# A Minibinder Against Phosphoglycolate Phosphatase: Reading the Interface Residue by Residue

The target is a phosphoglycolate phosphatase from an unclassified member of the Acidobacteriota, an enzyme that removes the phosphate from phosphoglycolate. The sequence used here may be one domain of it.

Target sequence: MTPLIVFDLDGTLVDSRLDLAGSANALLAERGQAPLSVDRVVGMVGEGARVLVGRVLAAAGTPAEGSTLDEALARFLAIYDQHLVDHTQVYPGIREAIESLDRHAALAILTNKPGHHTTRLLDALDLRAPFAEVIGGDTRWPRKPDPSSLRHLMASAGATPDTTIMVGDSPVDRDAARQARARFCLAAYGFGHVPLDARDGMLVAADSRDVQAVLLAALGIA

The binder is a single small chain of 86 residues.

Starting binder sequence: MKSEEAKKRVEAYKKSLINKAEAAEEPLSDDDMRLFAWFVVKEIDPADFSDEEIEEEIKELKKQKNKVSAYLVEILEAVLEKRKKQ

The two are predicted to dock like this:
């Protein structure tokens, strides 16, 4: 039985905060709006680009919906496309973790990030090869926290819930894992604004350099 | 053809950063301002903006007494220096 480890991308494998926030503020600037701080924009990330843009516009005092939001989303994606890897880097220790874990588990990516940007980012960072499957946010499955994509990944890998670990930085990752009955590891170093008051039994990587050791121990290889 | 759109975008970014809307509830850090100034300069394509246009913008920015203008001058001067080496 091969274990499965499924990773979120933004705030888990890659630190994309500067390029996402810069692109969101470029959108606001084109609309004549005041910029938001990087930390504020990063706190809005995790539920897909349309939700992010909606939150950014609402925070700027110009909430949008329907076709107006669709136009703003398209513009954000075009801006971000030009800045996808300007500052984005793999978190410290993550490349080493992936290389080590690939010897012991099937690896996959499950992100609410659009598939086009996901593929380009992984290629640009030379991070694609160890992942058997990569699922972006604009696929036929509903986005996280819906468990459908995670269940698909388990079926494809021949894994069961008790041999599957979802790794992510936000509540959508935890909730997807919970609904699929998979294990969850919190990337506490990421973007999430989750107060971790009740963390009993949860795997936690407090620093990205801890991910390898935490996950190897969880697999019983430590 | 697309030069006019590029100039409008750069002007919008600059206006947003330099004049900062009073409706903003939290101040930007120096790091935030540097990042956003960098995004302004990243939109500058040599085909869309001549060295003379950039020099004139530097001159105008130097008249202003704020951190964003200083960051923009610093980055724009680096752009001109890089173009001289090509």
């Amino acid at each position: 039985m091969t274990p499965l480890i499924v990773f979120d991308l933004d705030g888990t494998l890659v630190d994309s905060r500067l390029d996402l926030a810069g692109s969101a503020n470029a959108l606001l600037a084109e609309r004549g709006q005041a910029p938001l701080s990087v930390d504020r924009v990063v706190g809005m990330v995790g539920e897909g680009a349309r939700v992010l843009v909606g939150r950014v516009l609402a925070a700027a005092g110009t909430p949008a919906e329907g076709s107006t939001l669709d136009e703003a989303l398209a513009r954000f994606l075009a801006i971000y496309d030009q800045h996808l890897v300007d500052h984005t880097q793999v978190y410290p220790g993550i490349r080493e973790a992936i290389e080590s874990l690939d010897r012991h588990a099937a690896l996959a990516i499950l992100t609410n990030k659009p598939g086009h940007h996901t593929t380009r980012l992984l290629d640009a960072l030379d991070l694609r090869a160890p992942f058997a499957e990569v699922i972006g946010g604009d696929t036929r499955w509903p986005r996280k926290p819906d468990p459908s994509s995670l269940r698909h990944l388990m079926a494809s890998a021949g894994a069961t819930p008790d041999t599957t670990i979802m790794v992510g930085d936000s509540p959508v990752d935890r909730d997807a894992a919970r609904q699929a009955r998979a294990r969850f590891c919190l990337a506490a170093y990421g973007f999430g604004h989750v107060p971790l008051d009740a963390r009993d039994g949860m795997l936690v990587a407090a620093d990205s350099r801890d991910v390898q050791a935490v996950l190897l121990a969880a697999l019983g290889i430590a | 053809m697309k030069s006019e759109e590029a100039k409008k975008r750069v002007e919008a970014y600059k206006k947003s950063l330099i004049n900062k809307a009073e409706a903003a509830e939290e101040p930007l850090s120096d790091d935030d301002m540097r990042l956003f100034a960098w995004f302004v300069v990243k939109e500058i394509d040599p085909a869309d903006f001549s060295d003379e246009e950039i020099e004139e913008e530097i001159k105008e920015l130097k008249k202003q007494k704020n951190k964003v203008s200083a960051y923009l001058v610093e980055i724009l001067e680096a752009v001109l220096e890089k173009r001289k080496k090509q």

Every structure and every outcome described below comes from a computer model; nothing has been measured in the laboratory.

## The site and the starting interface

The binder sits on a helical stretch of the target from Leu18 to Glu30, the loop that follows it from Gly32 to Ser37, and a second patch around Arg75, Gln82, His83, Asp86 and His87. Val38 and Arg40 lie just past the loop.

Two binder helices and the loop between them cover this surface. In helix 1, Tyr13 rests on the target's Ala26, Ala29 and Glu30, and Ser16 hydrogen-bonds to the backbone of Gln33. In the binder loop, Glu26 forms a salt bridge with the target's Arg40, and Leu28 lies on Pro35 and Ser37. Helix 2 brings Leu35, Phe36, Trp38 and Phe39 to the target, along with Lys42, which pairs with Asp86.

Each step makes one mutation in the reference, the best design so far. A mutation that ranks higher becomes part of the reference; otherwise the reference stands.

## Binder positions 36 and 20, around the Gly32–Val38 loop

Step 1 places valine in place of Phe36, in helix 2. The phenylalanine touches the target's Gly22, Asn25, Pro35 and Val38, bridging the target helix and its loop. The mutant ranks lower than the starting design. The model no longer settles on a confident placement, so there are no new contacts to interpret. Valine is smaller and lacks the ring, which probably leaves it unable to cover the same surface.

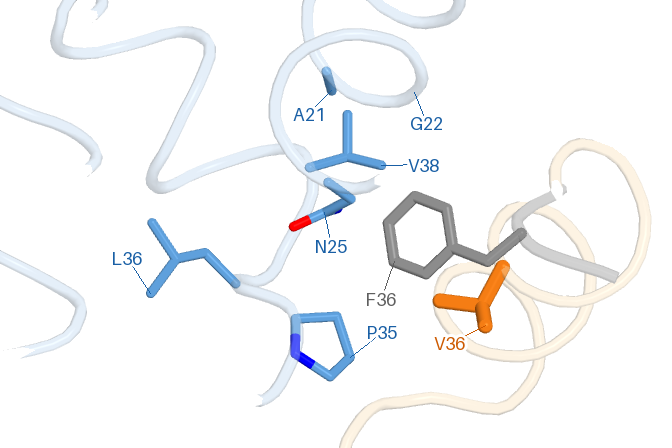
Step 1, valine in place of binder Phe36, near target Gly22, Asn25, Pro35 and Val38; old side chain gray, new one orange, target residues blue. Throughout, dashed lines are the polar contacts of just the one model drawn; the text follows the consensus of the predictions, so the two can differ.

Step 2 puts asparagine in place of Lys20, in helix 1. The lysine has no steady partner on the target. This mutation ranks higher, a predicted gain, and it joins the reference. Asn20 now hydrogen-bonds to the backbone of the target's Gly32 and lies against Gln33 and Ala34. Nearby, Ser16 exchanges its bond to the Gln33 backbone for one to the Ala29 backbone, and Arg9 loses its contact with Glu30. A likely reason for the gain is that a short, uncharged polar side chain suits this loop better than a long charged one.

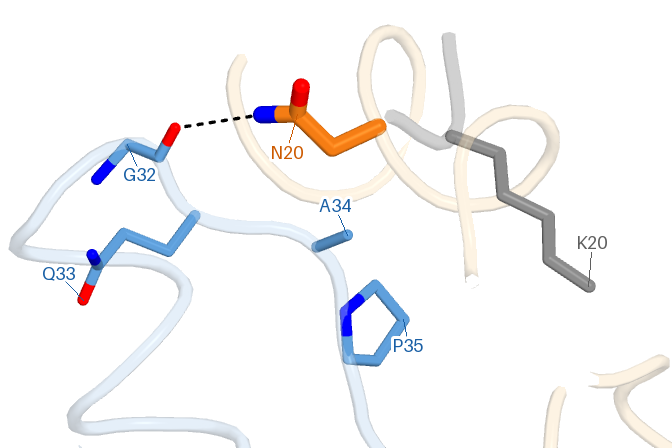
Step 2, asparagine in place of binder Lys20, beside target Gly32, Gln33 and Ala34.

Step 3 repeats valine in place of Phe36, now with Asn20 present. In this reference, Phe36 touches the target's Asn25, Pro35 and Val38. Once more the valine version ranks lower. This time there is a pose to read: Val36 keeps only Pro35, while Asn20 gives up Gln33 and Ala34 and moves to Pro35. The smaller side chain again seems to cover too little, and the new asparagine does not make up for it.

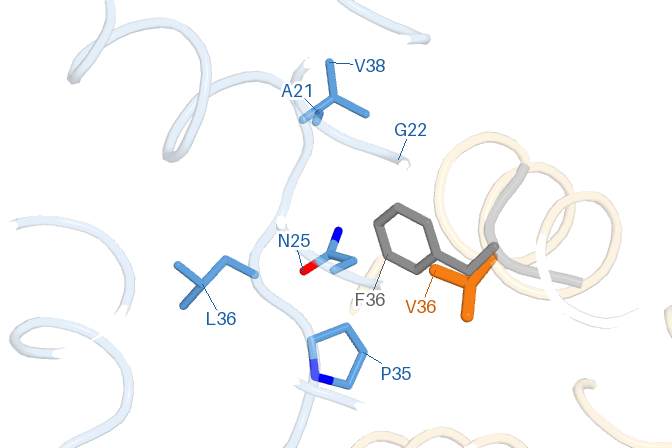
Step 3, valine in place of binder Phe36 with Asn20 present, near target Asn25, Pro35 and Val38.

## The binder loop and its neighbor Phe36

Step 4 introduces tyrosine in place of Leu28, in the binder loop, where the leucine rests on the target's Pro35 and Ser37. A predicted loss follows. Tyr28 does make contacts of its own, touching Pro35 and Leu36 and hydrogen-bonding to the Pro35 backbone. However, Phe36 drops its contacts with Asn25 and Val38. The bulkier side chain may be gaining its place at the expense of this neighbor.

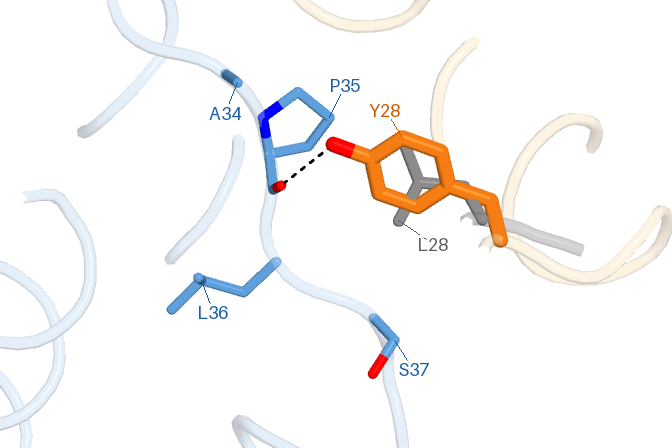
Step 4, tyrosine in place of binder Leu28, beside target Pro35, Leu36 and Ser37.

Step 5 tries tryptophan in place of Phe36, a larger aromatic where the phenylalanine meets Asn25, Pro35 and Val38. The design ranks far lower. Trp36 holds on to Asn25 and Pro35 but loses Val38, and the hydrogen bonds from Ser16 to the Ala29 backbone and from Glu26 to Ser37 disappear too. The extra size is the probable problem, since the aromatic character is retained.

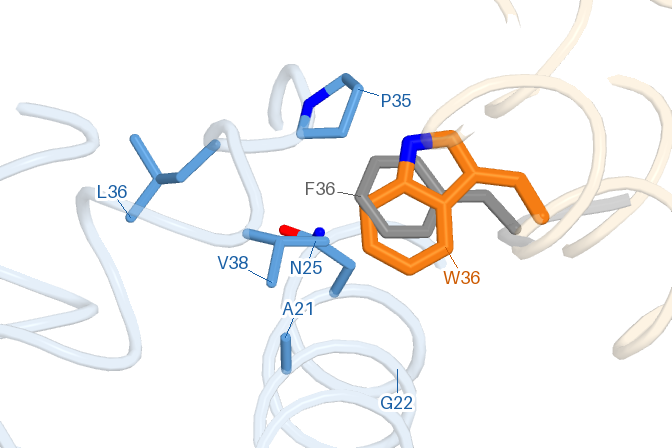
Step 5, tryptophan in place of binder Phe36, near target Asn25, Pro35 and Val38.

Step 6 swaps in histidine in place of Phe36, again at the contacts with Asn25, Pro35 and Val38. It ranks lower than the reference. Like tryptophan, His36 keeps Asn25 and Pro35 and loses Val38, and Glu26 again lets go of Ser37. Histidine is also a ring, but a more polar one, which may suit the contact with Val38 less well.

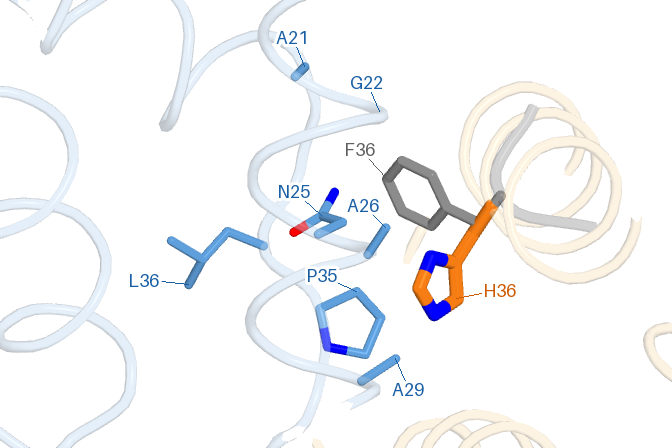
Step 6, histidine in place of binder Phe36, near target Asn25 and Pro35.

Step 7 sets phenylalanine in place of Glu26, in the loop. In the reference, this glutamate hydrogen-bonds to the target's Ser37. The result is a predicted loss. Phe26 lies against Arg40 instead, and no other contact changes. Its side chain can neither hydrogen-bond to Ser37 nor offer Arg40 a negative charge, which plausibly accounts for the drop.

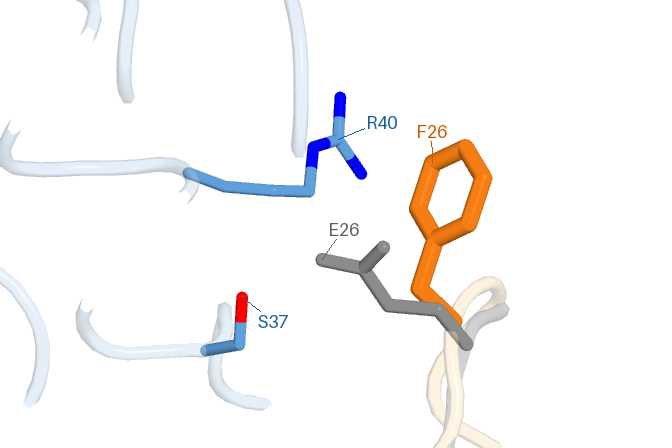
Step 7, phenylalanine in place of binder Glu26, between target Ser37 and Arg40.

## Helix 1 on Ala26 and Ala29, helix 2 on Leu18 and His83

Step 8 has isoleucine in place of Tyr13, in helix 1, where the tyrosine sits on the target's Ala26 and Ala29. The mutant ranks lower. Ile13 touches the same two alanines, so its own contacts do not explain the result. The visible changes are elsewhere: Ser16 loses its bond to the Ala29 backbone, and Asn20 shifts from Gln33 and Ala34 to Pro35.

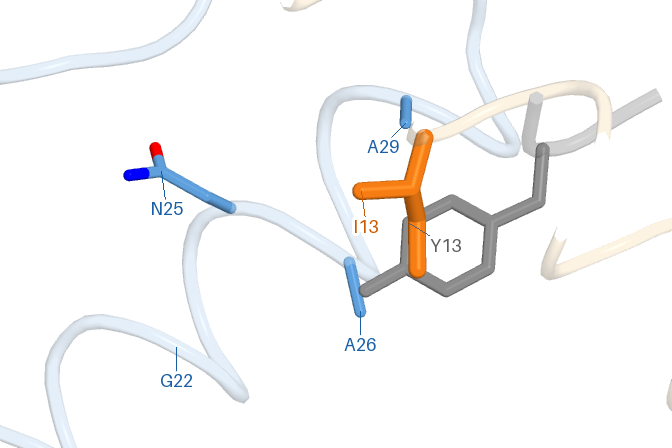
Step 8, isoleucine in place of binder Tyr13, over target Ala26 and Ala29.

Step 9 makes the mutation to tyrosine in place of Phe39, in helix 2. The phenylalanine touches the target's Asp19, Gly22 and His83. The predicted loss is large, and no confident pose remains from which to read contacts. The two side chains differ only by a hydroxyl group, so its added polarity or size is probably what this spot does not accept.

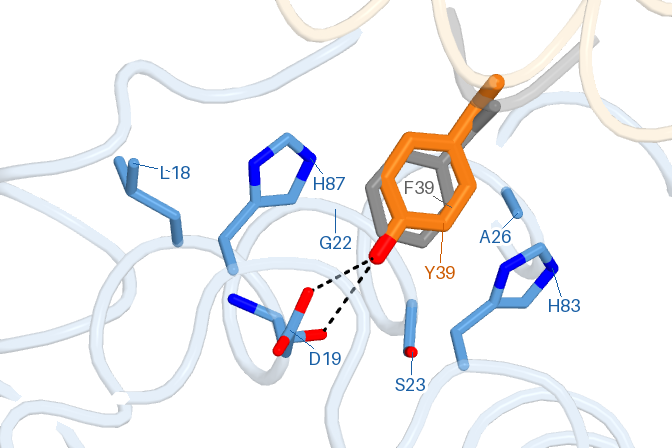
Step 9, tyrosine in place of binder Phe39, near target Asp19, Gly22 and His83.

Step 10 exchanges Ala21, in helix 1, for histidine. The alanine is at the margin of the interface, with only a slight contact to the target's Pro35. The design ranks lower. His21 finds no lasting contact, and Ser16 loses its bond to the Ala29 backbone, although Trp38 gains a contact with Asp86. A larger, polar side chain appears to bring bulk here without a partner.

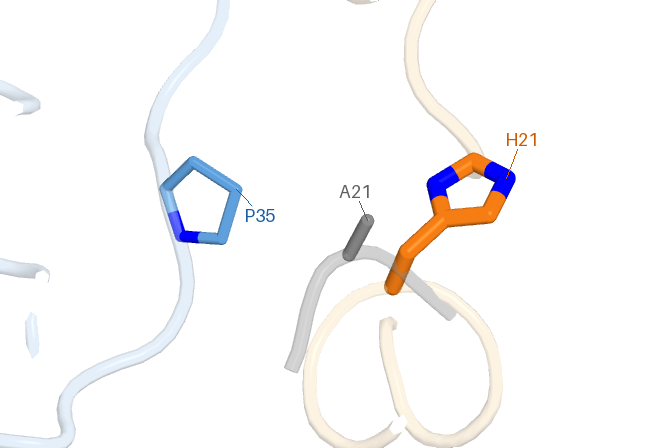
Step 10, histidine in place of binder Ala21, near target Pro35.

Step 11 substitutes phenylalanine in place of Leu35, in helix 2, where the leucine rests on the target's Leu18. This, too, is a predicted loss, even though Phe35 reaches more of the target, adding Gly22 and His87 to Leu18. Meanwhile Ser16 loses the Ala29 backbone, Asn20 loses Gln33 and Glu26 loses Ser37. The larger ring may win local contact at the cost of the fit elsewhere.

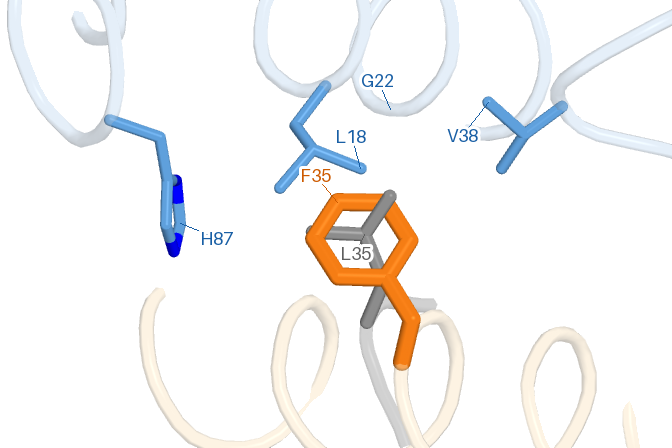
Step 11, phenylalanine in place of binder Leu35, near target Leu18, Gly22 and His87.

## Arg40, the Phe39 contact and the Gly32 loop

Step 12 brings in threonine in place of Glu25, in the binder loop. The glutamate only grazes the target's Arg40. The mutant ranks lower than the reference. Thr25 has no steady contact, Ser16 turns from the Ala29 backbone to that of Gln33, and Asn20 leaves Gln33. Removing a negative charge close to a positive arginine is a reasonable explanation, though the original contact is weak.

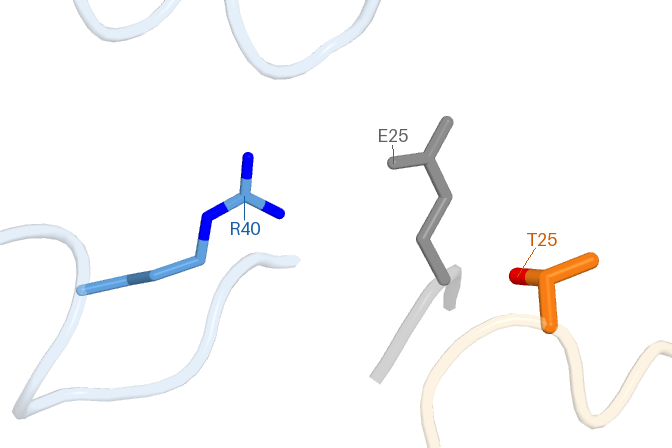
Step 12, threonine in place of binder Glu25, near target Arg40.

Step 13 tests leucine in place of Phe39, at the same contacts with Asp19, Gly22 and His83. It ranks far lower, and the model again loses a confident pose. Leucine is nonpolar like phenylalanine but has no aromatic ring, so greasy character alone does not seem to be enough here.

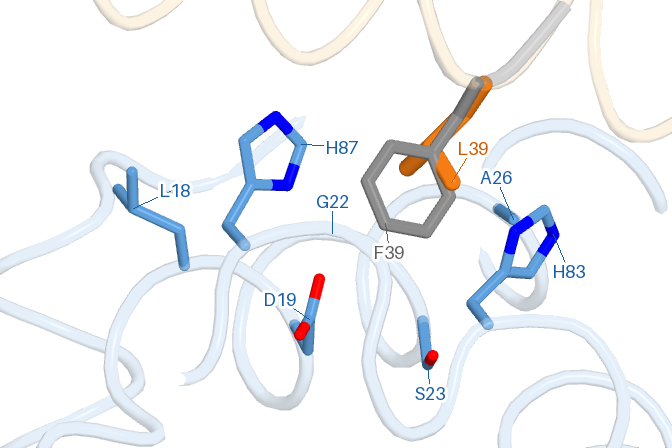
Step 13, leucine in place of binder Phe39, near target Asp19, Gly22 and His83.

Step 14 changes Asn20 to valine. The asparagine, carried since step 2, bonds to the Gly32 backbone and touches Gln33 and Ala34. A large predicted loss results, with no confident pose left. Valine's side chain cannot hydrogen-bond, which suggests that the polar group of Asn20 matters as well as its modest size.

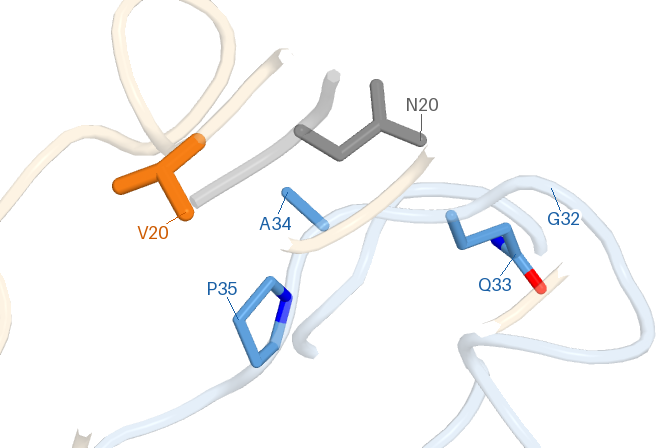
Step 14, valine in place of binder Asn20, beside target Gly32, Gln33 and Ala34.

## Helix 1 beside Glu30 and helix 2 toward Gln82

Step 15 installs glutamine in place of Tyr13, which rests on the target's Ala26 and Ala29. The new design ranks higher and becomes the reference. Gln13 keeps Ala29, gives up Ala26, and both touches and hydrogen-bonds to Glu30; Trp38 also gains Asp86. A flexible, uncharged polar side chain probably suits the edge of the helix, where alanine gives way to a charged glutamate.

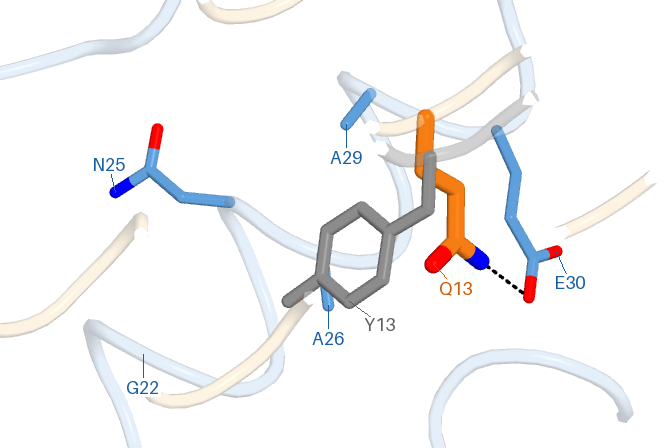
Step 15, glutamine in place of binder Tyr13, near target Ala26, Ala29 and Glu30.

Step 16 replaces Ser16, in helix 1, with methionine. The serine fits against the target's Ala29 and Gly32. The mutant ranks far lower. Met16 touches only Gly32, while Asn20 loses its bond to the Gly32 backbone and Glu26 its bond to Ser37. A long, nonpolar side chain probably crowds a place that suits a small one.

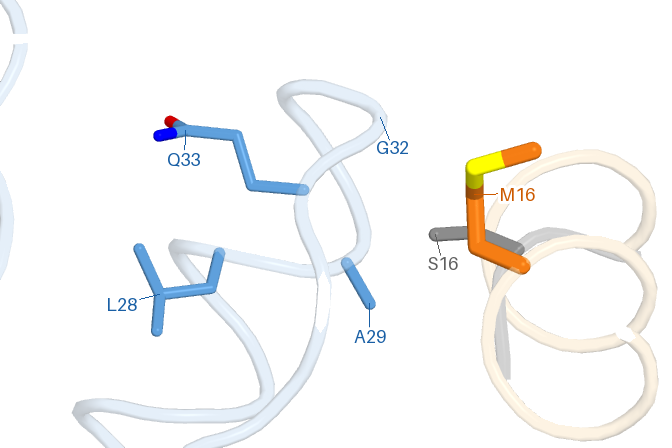
Step 16, methionine in place of binder Ser16, near target Ala29 and Gly32.

Step 17 mutates Pro46, in helix 2, to leucine. The proline has no steady contact with the target. The outcome is a large predicted gain, and the mutation is kept. Leu46 now lies on Gln82, and Arg9 touches Arg75. The longer nonpolar side chain can reach surface that proline leaves uncovered, but these few contacts hardly explain so large a change.

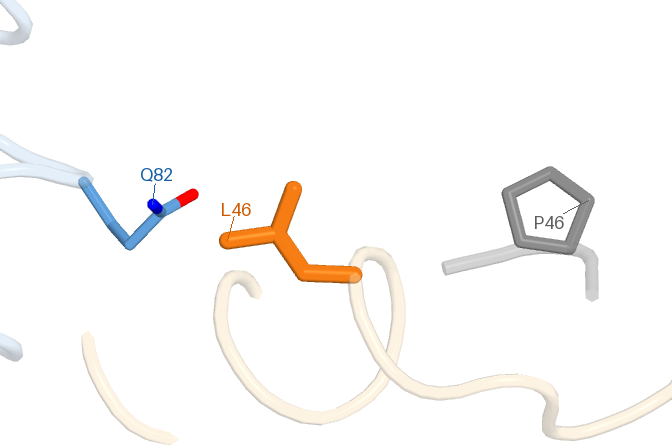
Step 17, leucine in place of binder Pro46, near target Gln82, with the old binder laid onto the new pose.

## The final design

The best design is the one from step 17. It carries asparagine at 20, glutamine at 13 and leucine at 46, and is predicted to rank far above the starting design, with a confident modelled interface.

Final binder sequence: MKSEEAKKRVEAQKKSLINNAEAAEEPLSDDDMRLFAWFVVKEIDLADFSDEEIEEEIKELKKQKNKVSAYLVEILEAVLEKRKKQ

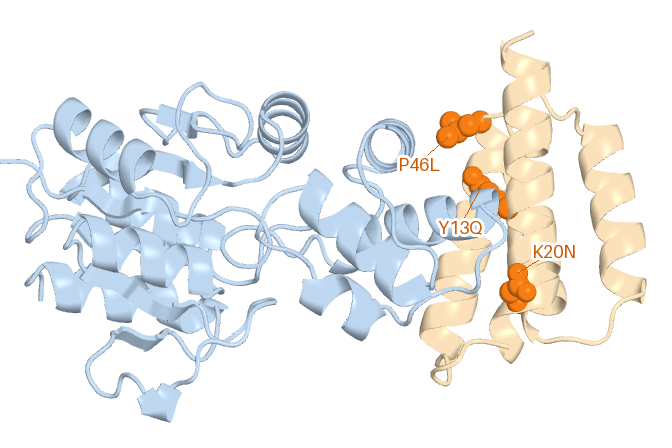
The whole final complex, target pale blue and binder pale orange, with the side chains that differ from the start shown as orange spheres.

## What this target wants from a binder

The predictions favor phenylalanine at binder positions 36 and 39. At 36, which spans Asn25, Pro35 and Val38, valine, tryptophan and histidine all rank lower, so the ring's size and nonpolar character both seem to count. At 39, beside Asp19, Gly22 and His83, neither an added hydroxyl nor the loss of the ring is tolerated.

Facing the Ala29–Ala34 stretch, the binder is favored to carry small or medium polar side chains: serine at 16, asparagine at 20 and glutamine at 13. Bulk at 16 and a nonpolar side chain at 20 are best avoided. At 13, a polar partner for Glu30 is favored over isoleucine or tyrosine.

In the binder loop, glutamate is favored at 25 and 26, near Arg40 and Ser37, and leucine at 28, on Pro35. Leucine at 35, on Leu18, and alanine at 21 also outrank the single larger replacement tried at each. Leucine at 46 is strongly favored over proline, though the reason is only partly visible.

Local contact is a poor guide by itself: the larger side chains at 28 and 35 gain contacts and still rank lower. Asp32, Trp38, Lys42 and Glu43 also meet the target in the final model, but none has been varied, so their importance remains open.